The target was the ascorbate-specific PTS system EIIA component from Bacillota.

Target sequence: MKEVISINNIKVNVNVKDWREAIEAAGNILLQNGNIKKKYIDDMVKAVVSMGPYMVITPGFALAHAKPSSDVLENSVSLITLKNPVKFGSINDPVNVVLCIACVDNISHINVLKAVAEKLMIEEMIAKIALCQSVEEVYSLING

Starting nanobody, numbered sequentially along the chain: EVQLVESGGGLVQAGGSLRLSCVASGIDSVMLVMAWYRQPPGNERDWVATIGVVNTEYADSVKGRFTVSRDNAKNTLYLQMNSLEPEDTATYYCWDNMLFIWGQGTLVTVSS

Co-folded model of the target and the binder:
């Protein structure tokens, strides 16, 4: 089975002040690994500002992403869990799990969205991930 | 490639009803967060309603009159518009928030 997310792209119990920092924290994992340029993170933040907090797709879960662009160097996914949940302004607030998707093109984007939906839109999966105390626990839940 | 195609617009008298459809082609079952927007003549595009995985939200101006729904088996988003007013006159657009794509729009004209 191909893994949905690399263990190196998972962090748990991350401290952030607000939703902008949450998106930045998830995006910085991909930035530090060379998967994206910083502008991709800025584009994700702009999406919330301009279109509203609709990346918060289920209670507690934000799917941070922007349109595929040349600022994405390699298809990649990161996930963080938050020590203290944050509010995006969504009816699905507060958020304690943020998954970031970065894709080089629309075909990859669709395929990654399908993979994420298959694994994470299962009943109670987000709640289980939020309770994990280690990266290994999260990895096993998503990829198992 | 994925396309959104709206239909169901037309001319209706105030107090009437219309149902708009938005069909997504090229993707099975990936309609996670969808929205309706409208652009009144000579104005900017305004948010109307959003339907997510578990929740639905409406602009204050349409609450109680408009209902968004979807049929995932048909990859179709609907907007039921009741008690239409002349101020609802606009081109209505479907938006996929996960893919960042717009439909081409369907014109609704509400006459007094």

All structures and binding effects described here were predicted by computer rather than measured.

## Variant 1: V30A and N97S

V30A shortened a CDR1 residue that lay against target Lys114, and N97S replaced a CDR3 residue whose backbone hydrogen-bonded to target His65. The predicted interaction was essentially unaffected, so the starting design remained the baseline. Ala30 lost its contact, while Ser97 kept the bond and reached target Tyr54, perhaps offsetting that loss.

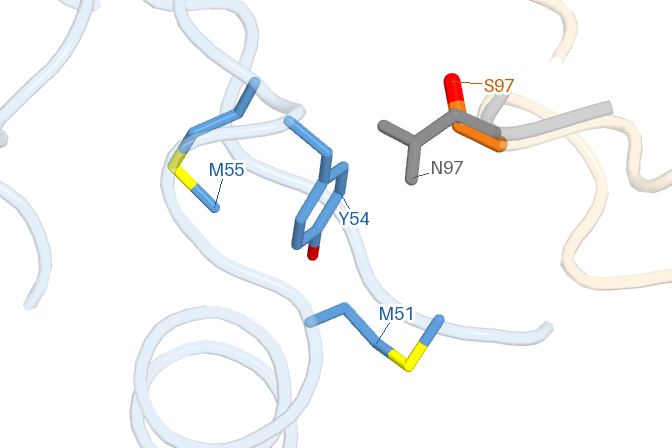
N97S is shown with target Met51, Tyr54 and Met55, the old side chain in gray, the new one in orange and target residues in blue. The close-ups each come from a single predicted structure, whose polar contacts are dashed; the discussion ignores those that don't recur across predictions.

## Variant 2: N97W

N97W put a large aromatic side chain in place of Asn97, whose backbone bonded to target His65. With this edit, predicted affinity rose, and the variant became the baseline. Trp97 gave up the bond but rested against target Met51 and Tyr54, suggesting that covering this nonpolar surface more than compensated.

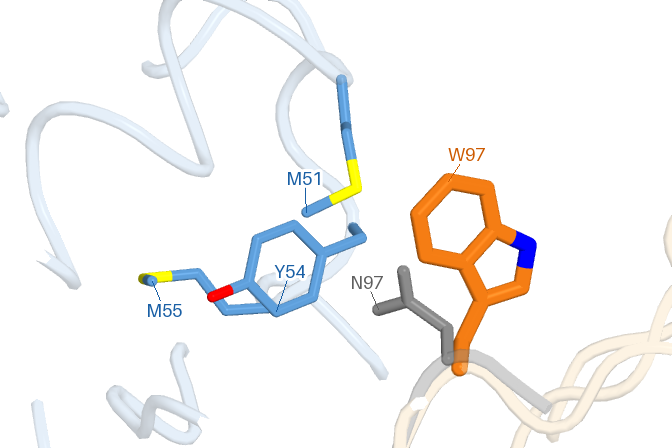
N97W is shown with target Met51, Tyr54 and Met55.

## Variant 3: D28N and W97P

D28N neutralized a CDR1 residue that grazed target Ile110 and Lys114, while W97P removed the indole from target Met51 and Tyr54. Together they improved predicted binding, and both were carried forward.

Asn28 made a backbone hydrogen bond to target Lys114. Pro97 stayed on target Tyr54, now joined by binder Val33 and Ala35, although some contacts along the helix bearing target Ile110 disappeared. Proline may have stiffened CDR3, but either edit could have produced the gain.

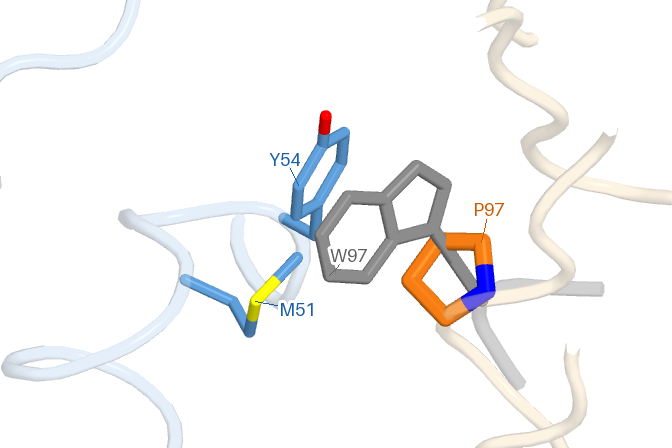
W97P is shown with target Met51 and Tyr54.

## Variant 4: S29R, A35P and N55V

Before S29R, A35P and N55V, Ser29 skimmed target Ile110 and Lys114, Ala35 touched target Tyr54, and Asn55 met target Ile91 and hydrogen-bonded to Asn92. The variant was predicted to be a far worse binder than the baseline. Arg29 found no steady partner, and Pro35 and Val55 kept their packing, but the bond to target Asn92 vanished. That loss, or backbone strain from proline, may have been responsible.

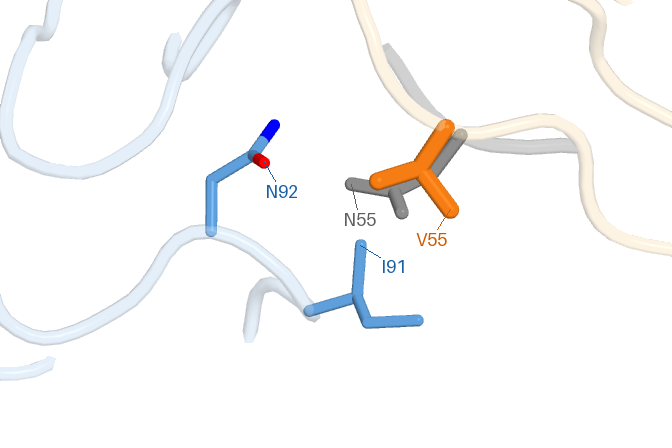
N55V is shown with target Ile91 and Asn92.

## Variant 5: I27E and V30I

I27E placed a charge where Ile27 touched target Ile110, and V30I enlarged a residue that by now had no stable contact. The computed verdict on binding was no real change, and neither edit was kept. Glu27 left the target, while Ile30 reached target Leu113 and Lys114, plausibly trading one nonpolar contact for another.

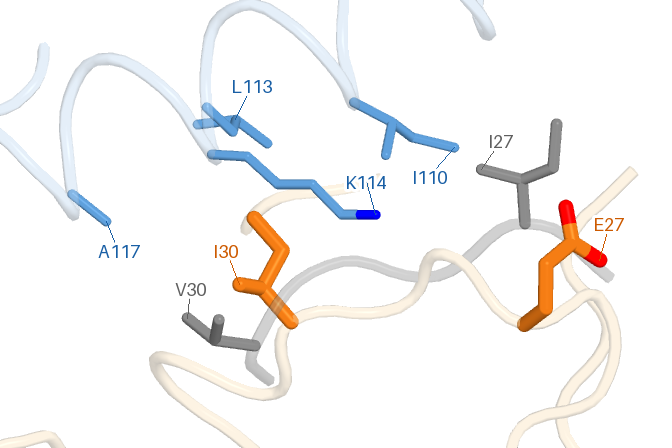
V30I and I27E are shown with target Ile110, Leu113, Lys114 and Ala117.

## Variant 6: L99A and F100M

L99A and F100M altered CDR3, where Leu99 touched target Ile110 and Phe100 lay across target Ala47, His65, Ala66 and Lys67. The modelled interaction suffered. Ala99 hardly reached the target, and Met100 lost target Ala47 despite adding a backbone hydrogen bond to Lys67. The new bond probably could not repay the reduced hydrophobic packing.

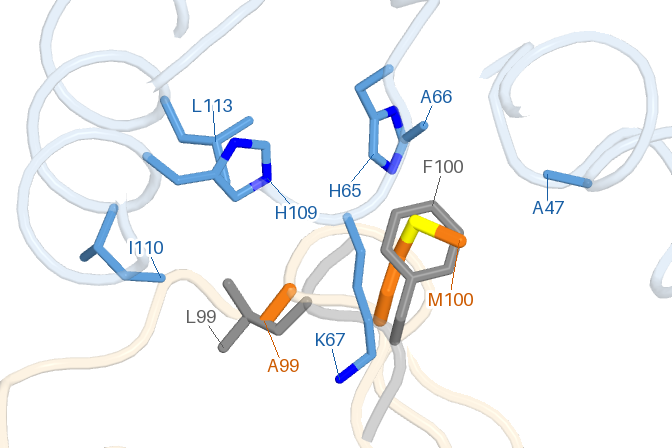
F100M and L99A are shown with target Ala47, His65, Ala66, Lys67 and Ile110.

## Variant 7: A35W and T50M

A35W and T50M enlarged small binder residues that both bordered target Tyr54. With these edits, predicted affinity fell sharply. Trp35 still touched the tyrosine, but Met50 did not, and binder Val33, Met98 and the hydrogen bond from Tyr37 all let go of it. The added bulk likely crowded the space around the ring.

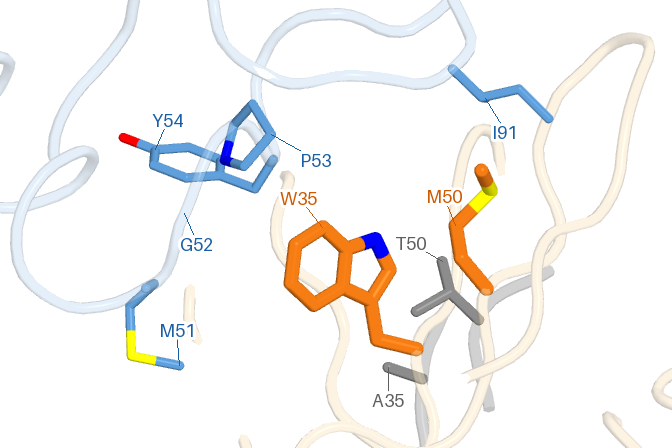
A35W and T50M are shown with target Met51, Pro53, Tyr54 and Ile91.

## Variant 8: M31P

M31P replaced a CDR1 residue with no lasting target contact. Relative to the baseline, it reduced predicted binding. Pro31 also stayed off the target, while binder Val33 lost contact with target Tyr54. The effect was presumably indirect, since proline restricts the backbone and can reshape a loop.

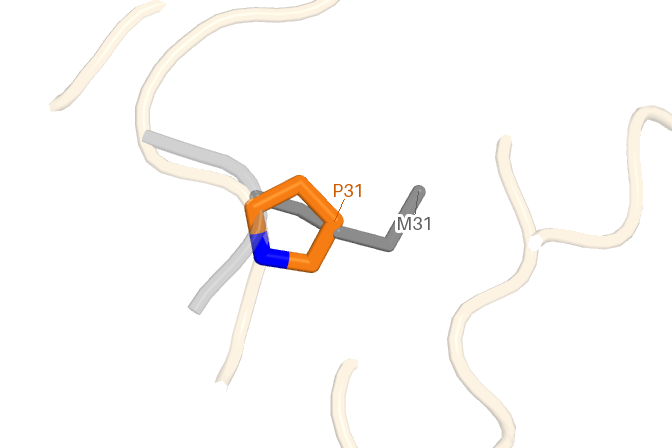
M31P is shown with no target residue near enough to draw.

## Variant 9: P97R, L99N and F100L

P97R, L99N and F100L changed the residues resting on target Tyr54, Ile110 and the patch around Ala66, respectively. The variant was modelled as a much weaker binder than the baseline.

Arg97 hydrogen-bonded to the backbone of target Pro53 and Tyr54, but binder Val33 and Ala35 came off that tyrosine. Asn99 made only glancing contacts, and Leu100 missed target Ala47. The added polar bonds apparently did not replace a close nonpolar fit.

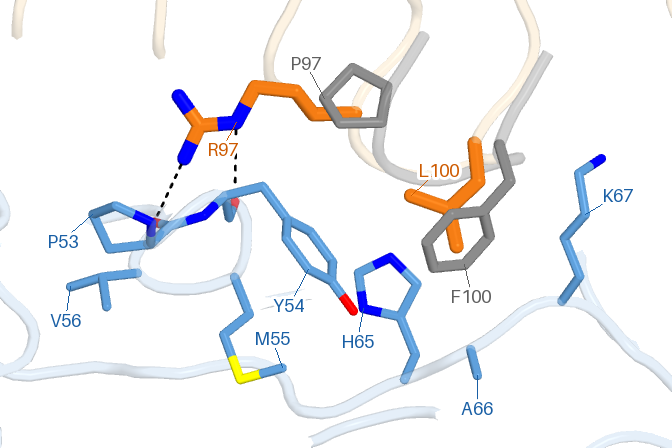
F100L and P97R are shown with target Pro53, Tyr54, His65, Ala66 and Lys67.

## Variant 10: I27E, S29F and V30I

I27E, S29F and V30I changed CDR1, where Ile27 touched target Ile110, Ser29 grazed target Ile110 and Lys114, and Val30 had no steady partner. The binding prediction was a gain, and all three edits entered the baseline.

Ile30 met target Lys114, binder Asn28 hydrogen-bonded to target Asn111, and binder Val2 and Leu32 reached target Ile110 and Ala117, respectively. Only S29F distinguished this design from variant 5, so it made the difference in this setting. Because Phe29 merely brushed target Ile110, it may have acted by repositioning the loop.

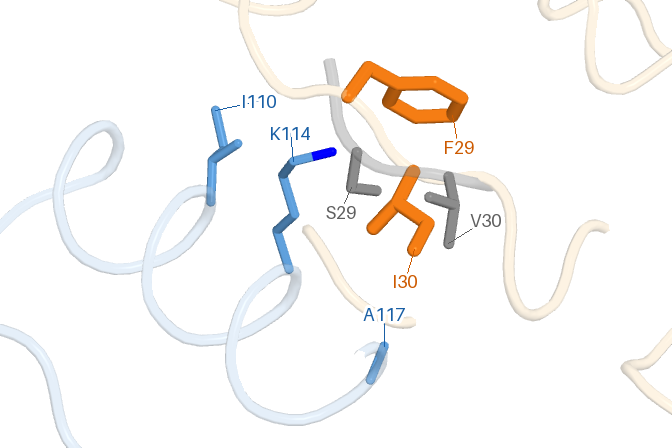
V30I and S29F are shown with target Ile110, Lys114 and Ala117.

## Variant 11: W95L, M98N and F100H

W95L, M98N and F100H replaced large CDR3 side chains. Trp95 had covered target Met51 and Tyr54, Met98 target Ile57, His65 and Leu113, and Phe100 the patch around target Ala66. The predicted interaction suffered badly.

Leu95 lost steady contact, and His100 held only target Lys67. Asn98 kept the backbone hydrogen bonds and added a bond to target His65, but left Ile57 and Leu113. Lost hydrophobic burial was the likely cost.

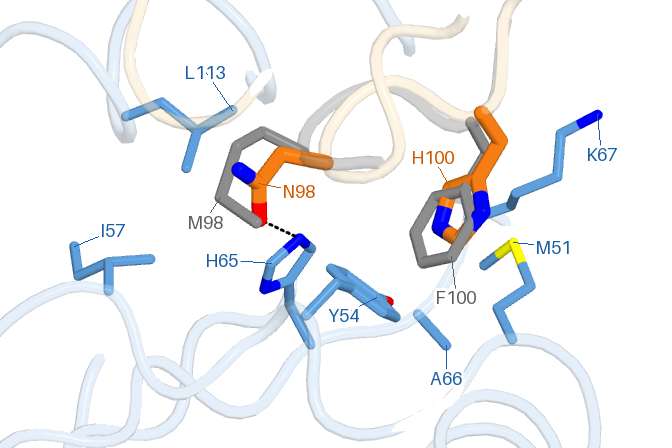
M98N and F100H are shown with target Tyr54, Ile57, His65, Lys67 and Leu113.

## Variant 12: V54M

V54M lengthened the CDR2 side chain lying on target Pro59. With this edit, computed affinity held steady, and valine was retained. Met54 touched the same proline and gained no partner, so the extra length seemed to offer nothing.

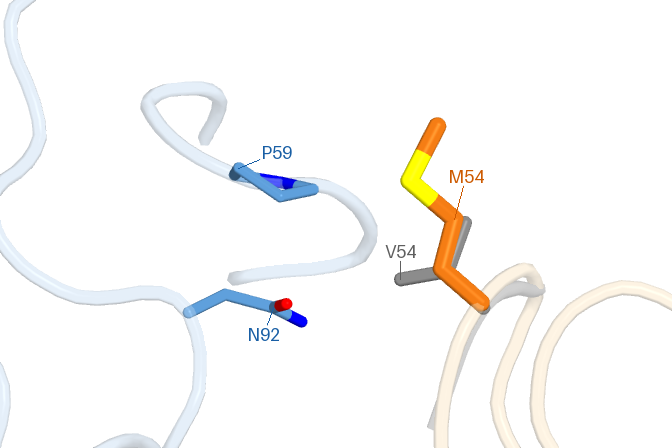
V54M is shown with target Pro59 and Asn92.

## Variant 13: L32F, T50V and W95F

Before L32F, T50V and W95F, Leu32 touched target Ala117, Thr50 target Tyr54, and Trp95 target Met51 and Tyr54. The combination greatly reduced predicted binding relative to the baseline. Val50 and Phe95 kept the same partners, and Phe32 additionally reached target Ile57, Leu113 and Met121. The contacts did not explain the drop.

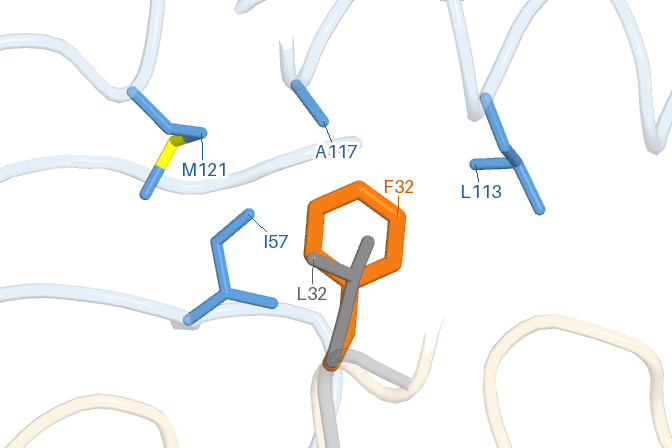
L32F is shown with target Ile57, Leu113, Ala117 and Met121.

## Variant 14: N55D and P97K

N55D and P97K introduced charges where Asn55 engaged target Ile91 and Asn92, and Pro97 engaged target Tyr54 and His65. This variant was predicted to bind far less well than the baseline. The hydrogen bonds to target Asn92 and His65 disappeared, as did the contacts of binder Ala35, Tyr37 and Thr50 with target Tyr54. Partly burying charges or loosening CDR3 could have contributed.

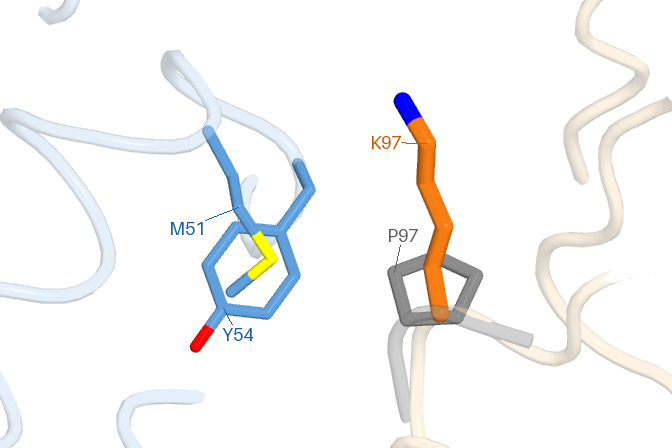
P97K is shown with target Met51 and Tyr54.

## Variant 15: E57Y and F100L

E57Y replaced a CDR2 residue beside target Ile91, and F100L removed the ring spanning target Ala47, His65, Ala66 and Lys67. The computed result for binding was a large loss. Tyr57 gained hydrogen bonds to target Ser90 and the Ile91 backbone, but Leu100 lost target Ala47, and binder Asn28 no longer bonded to target Asn111. The recurring losses with Phe100 edits suggested that its ring mattered, though it was never changed alone.

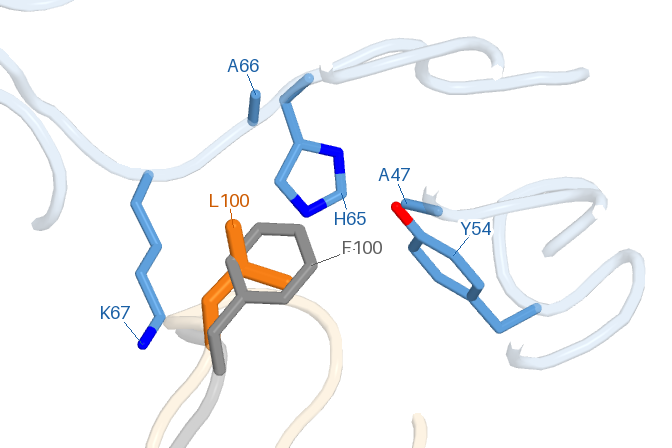
F100L is shown with target Ala47, Tyr54, His65, Ala66 and Lys67.

## Variant 16: V33I and T50P

V33I and T50P changed residues touching target Ile57 and Tyr54, respectively. The modelled interaction suffered severely. Ile33 kept its partner, but neither Pro50 nor binder Ala35 held target Tyr54. Proline may have distorted the strand lining the tyrosine's site.

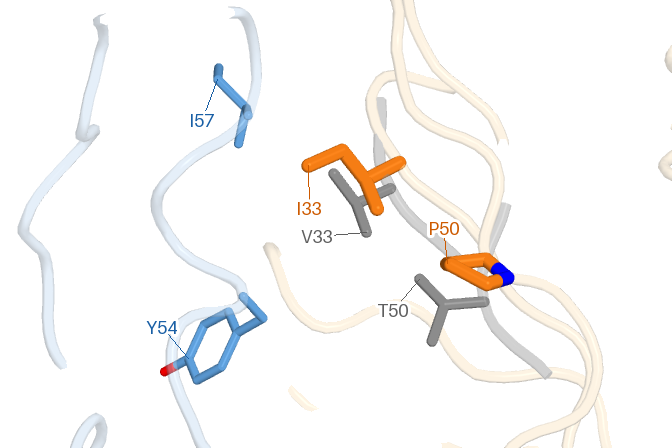
V33I and T50P are shown with target Tyr54 and Ile57.

## Variant 17: A35L and P97A

A35L and P97A altered residues that both sat against target Tyr54. With these edits, predicted affinity fell, and the baseline stood. Ala97 preserved proline's packing and its backbone bond to target His65, but Leu35 lost the tyrosine, as did the hydrogen bond from binder Tyr37. Leucine may have been too large, or alanine may have left CDR3 more flexible.

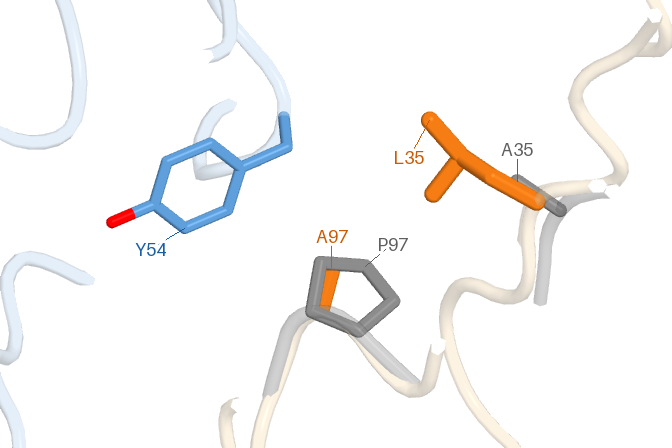
P97A and A35L are shown with target Tyr54.

## The resulting design

Variant 10 was the best overall, carrying I27E, D28N, S29F, V30I and N97P relative to the start. It was predicted to bind far better than the starting nanobody, and its interface was modelled with confidence.

Final sequence: EVQLVESGGGLVQAGGSLRLSCVASGENFIMLVMAWYRQPPGNERDWVATIGVVNTEYADSVKGRFTVSRDNAKNTLYLQMNSLEPEDTATYYCWDPMLFIWGQGTLVTVSS

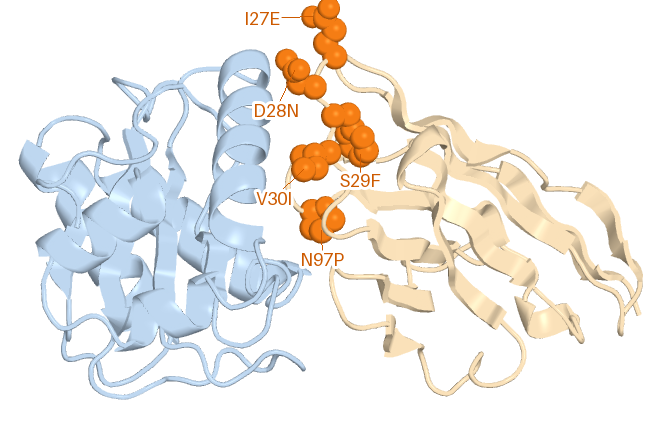
The final complex is shown with the target in pale blue, the binder in pale orange and the side chains that differ from the start as orange spheres.

## What this target wants

The predictions favored a snug enclosure for target Tyr54, formed by small binder residues Ala35 and Thr50, aromatic Trp95, compact Pro97 and a hydrogen bond from Tyr37. They also favored large hydrophobic side chains in CDR3: Met98 against target Ile57, His65 and Leu113, Leu99 on target Ile110, and Phe100 spanning target Ala47 and His65 through Lys67.

Elsewhere, the preferred design used neutral amides, with Asn28 bonding to target Asn111 and Asn55 to target Asn92. Phe29 helped alongside Glu27 and Ile30, while binder position 54 accepted valine or methionine.

The predictions disfavored variants with bulk at binder position 35, proline at 31, 35 or 50, positive charge at 97, or replacements for Asn55, Trp95 or residues 98 to 100. Most of those edits came in combination, so their individual costs remained uncertain. Overall, the models favored preserving the close nonpolar fit over adding hydrogen bonds at its expense.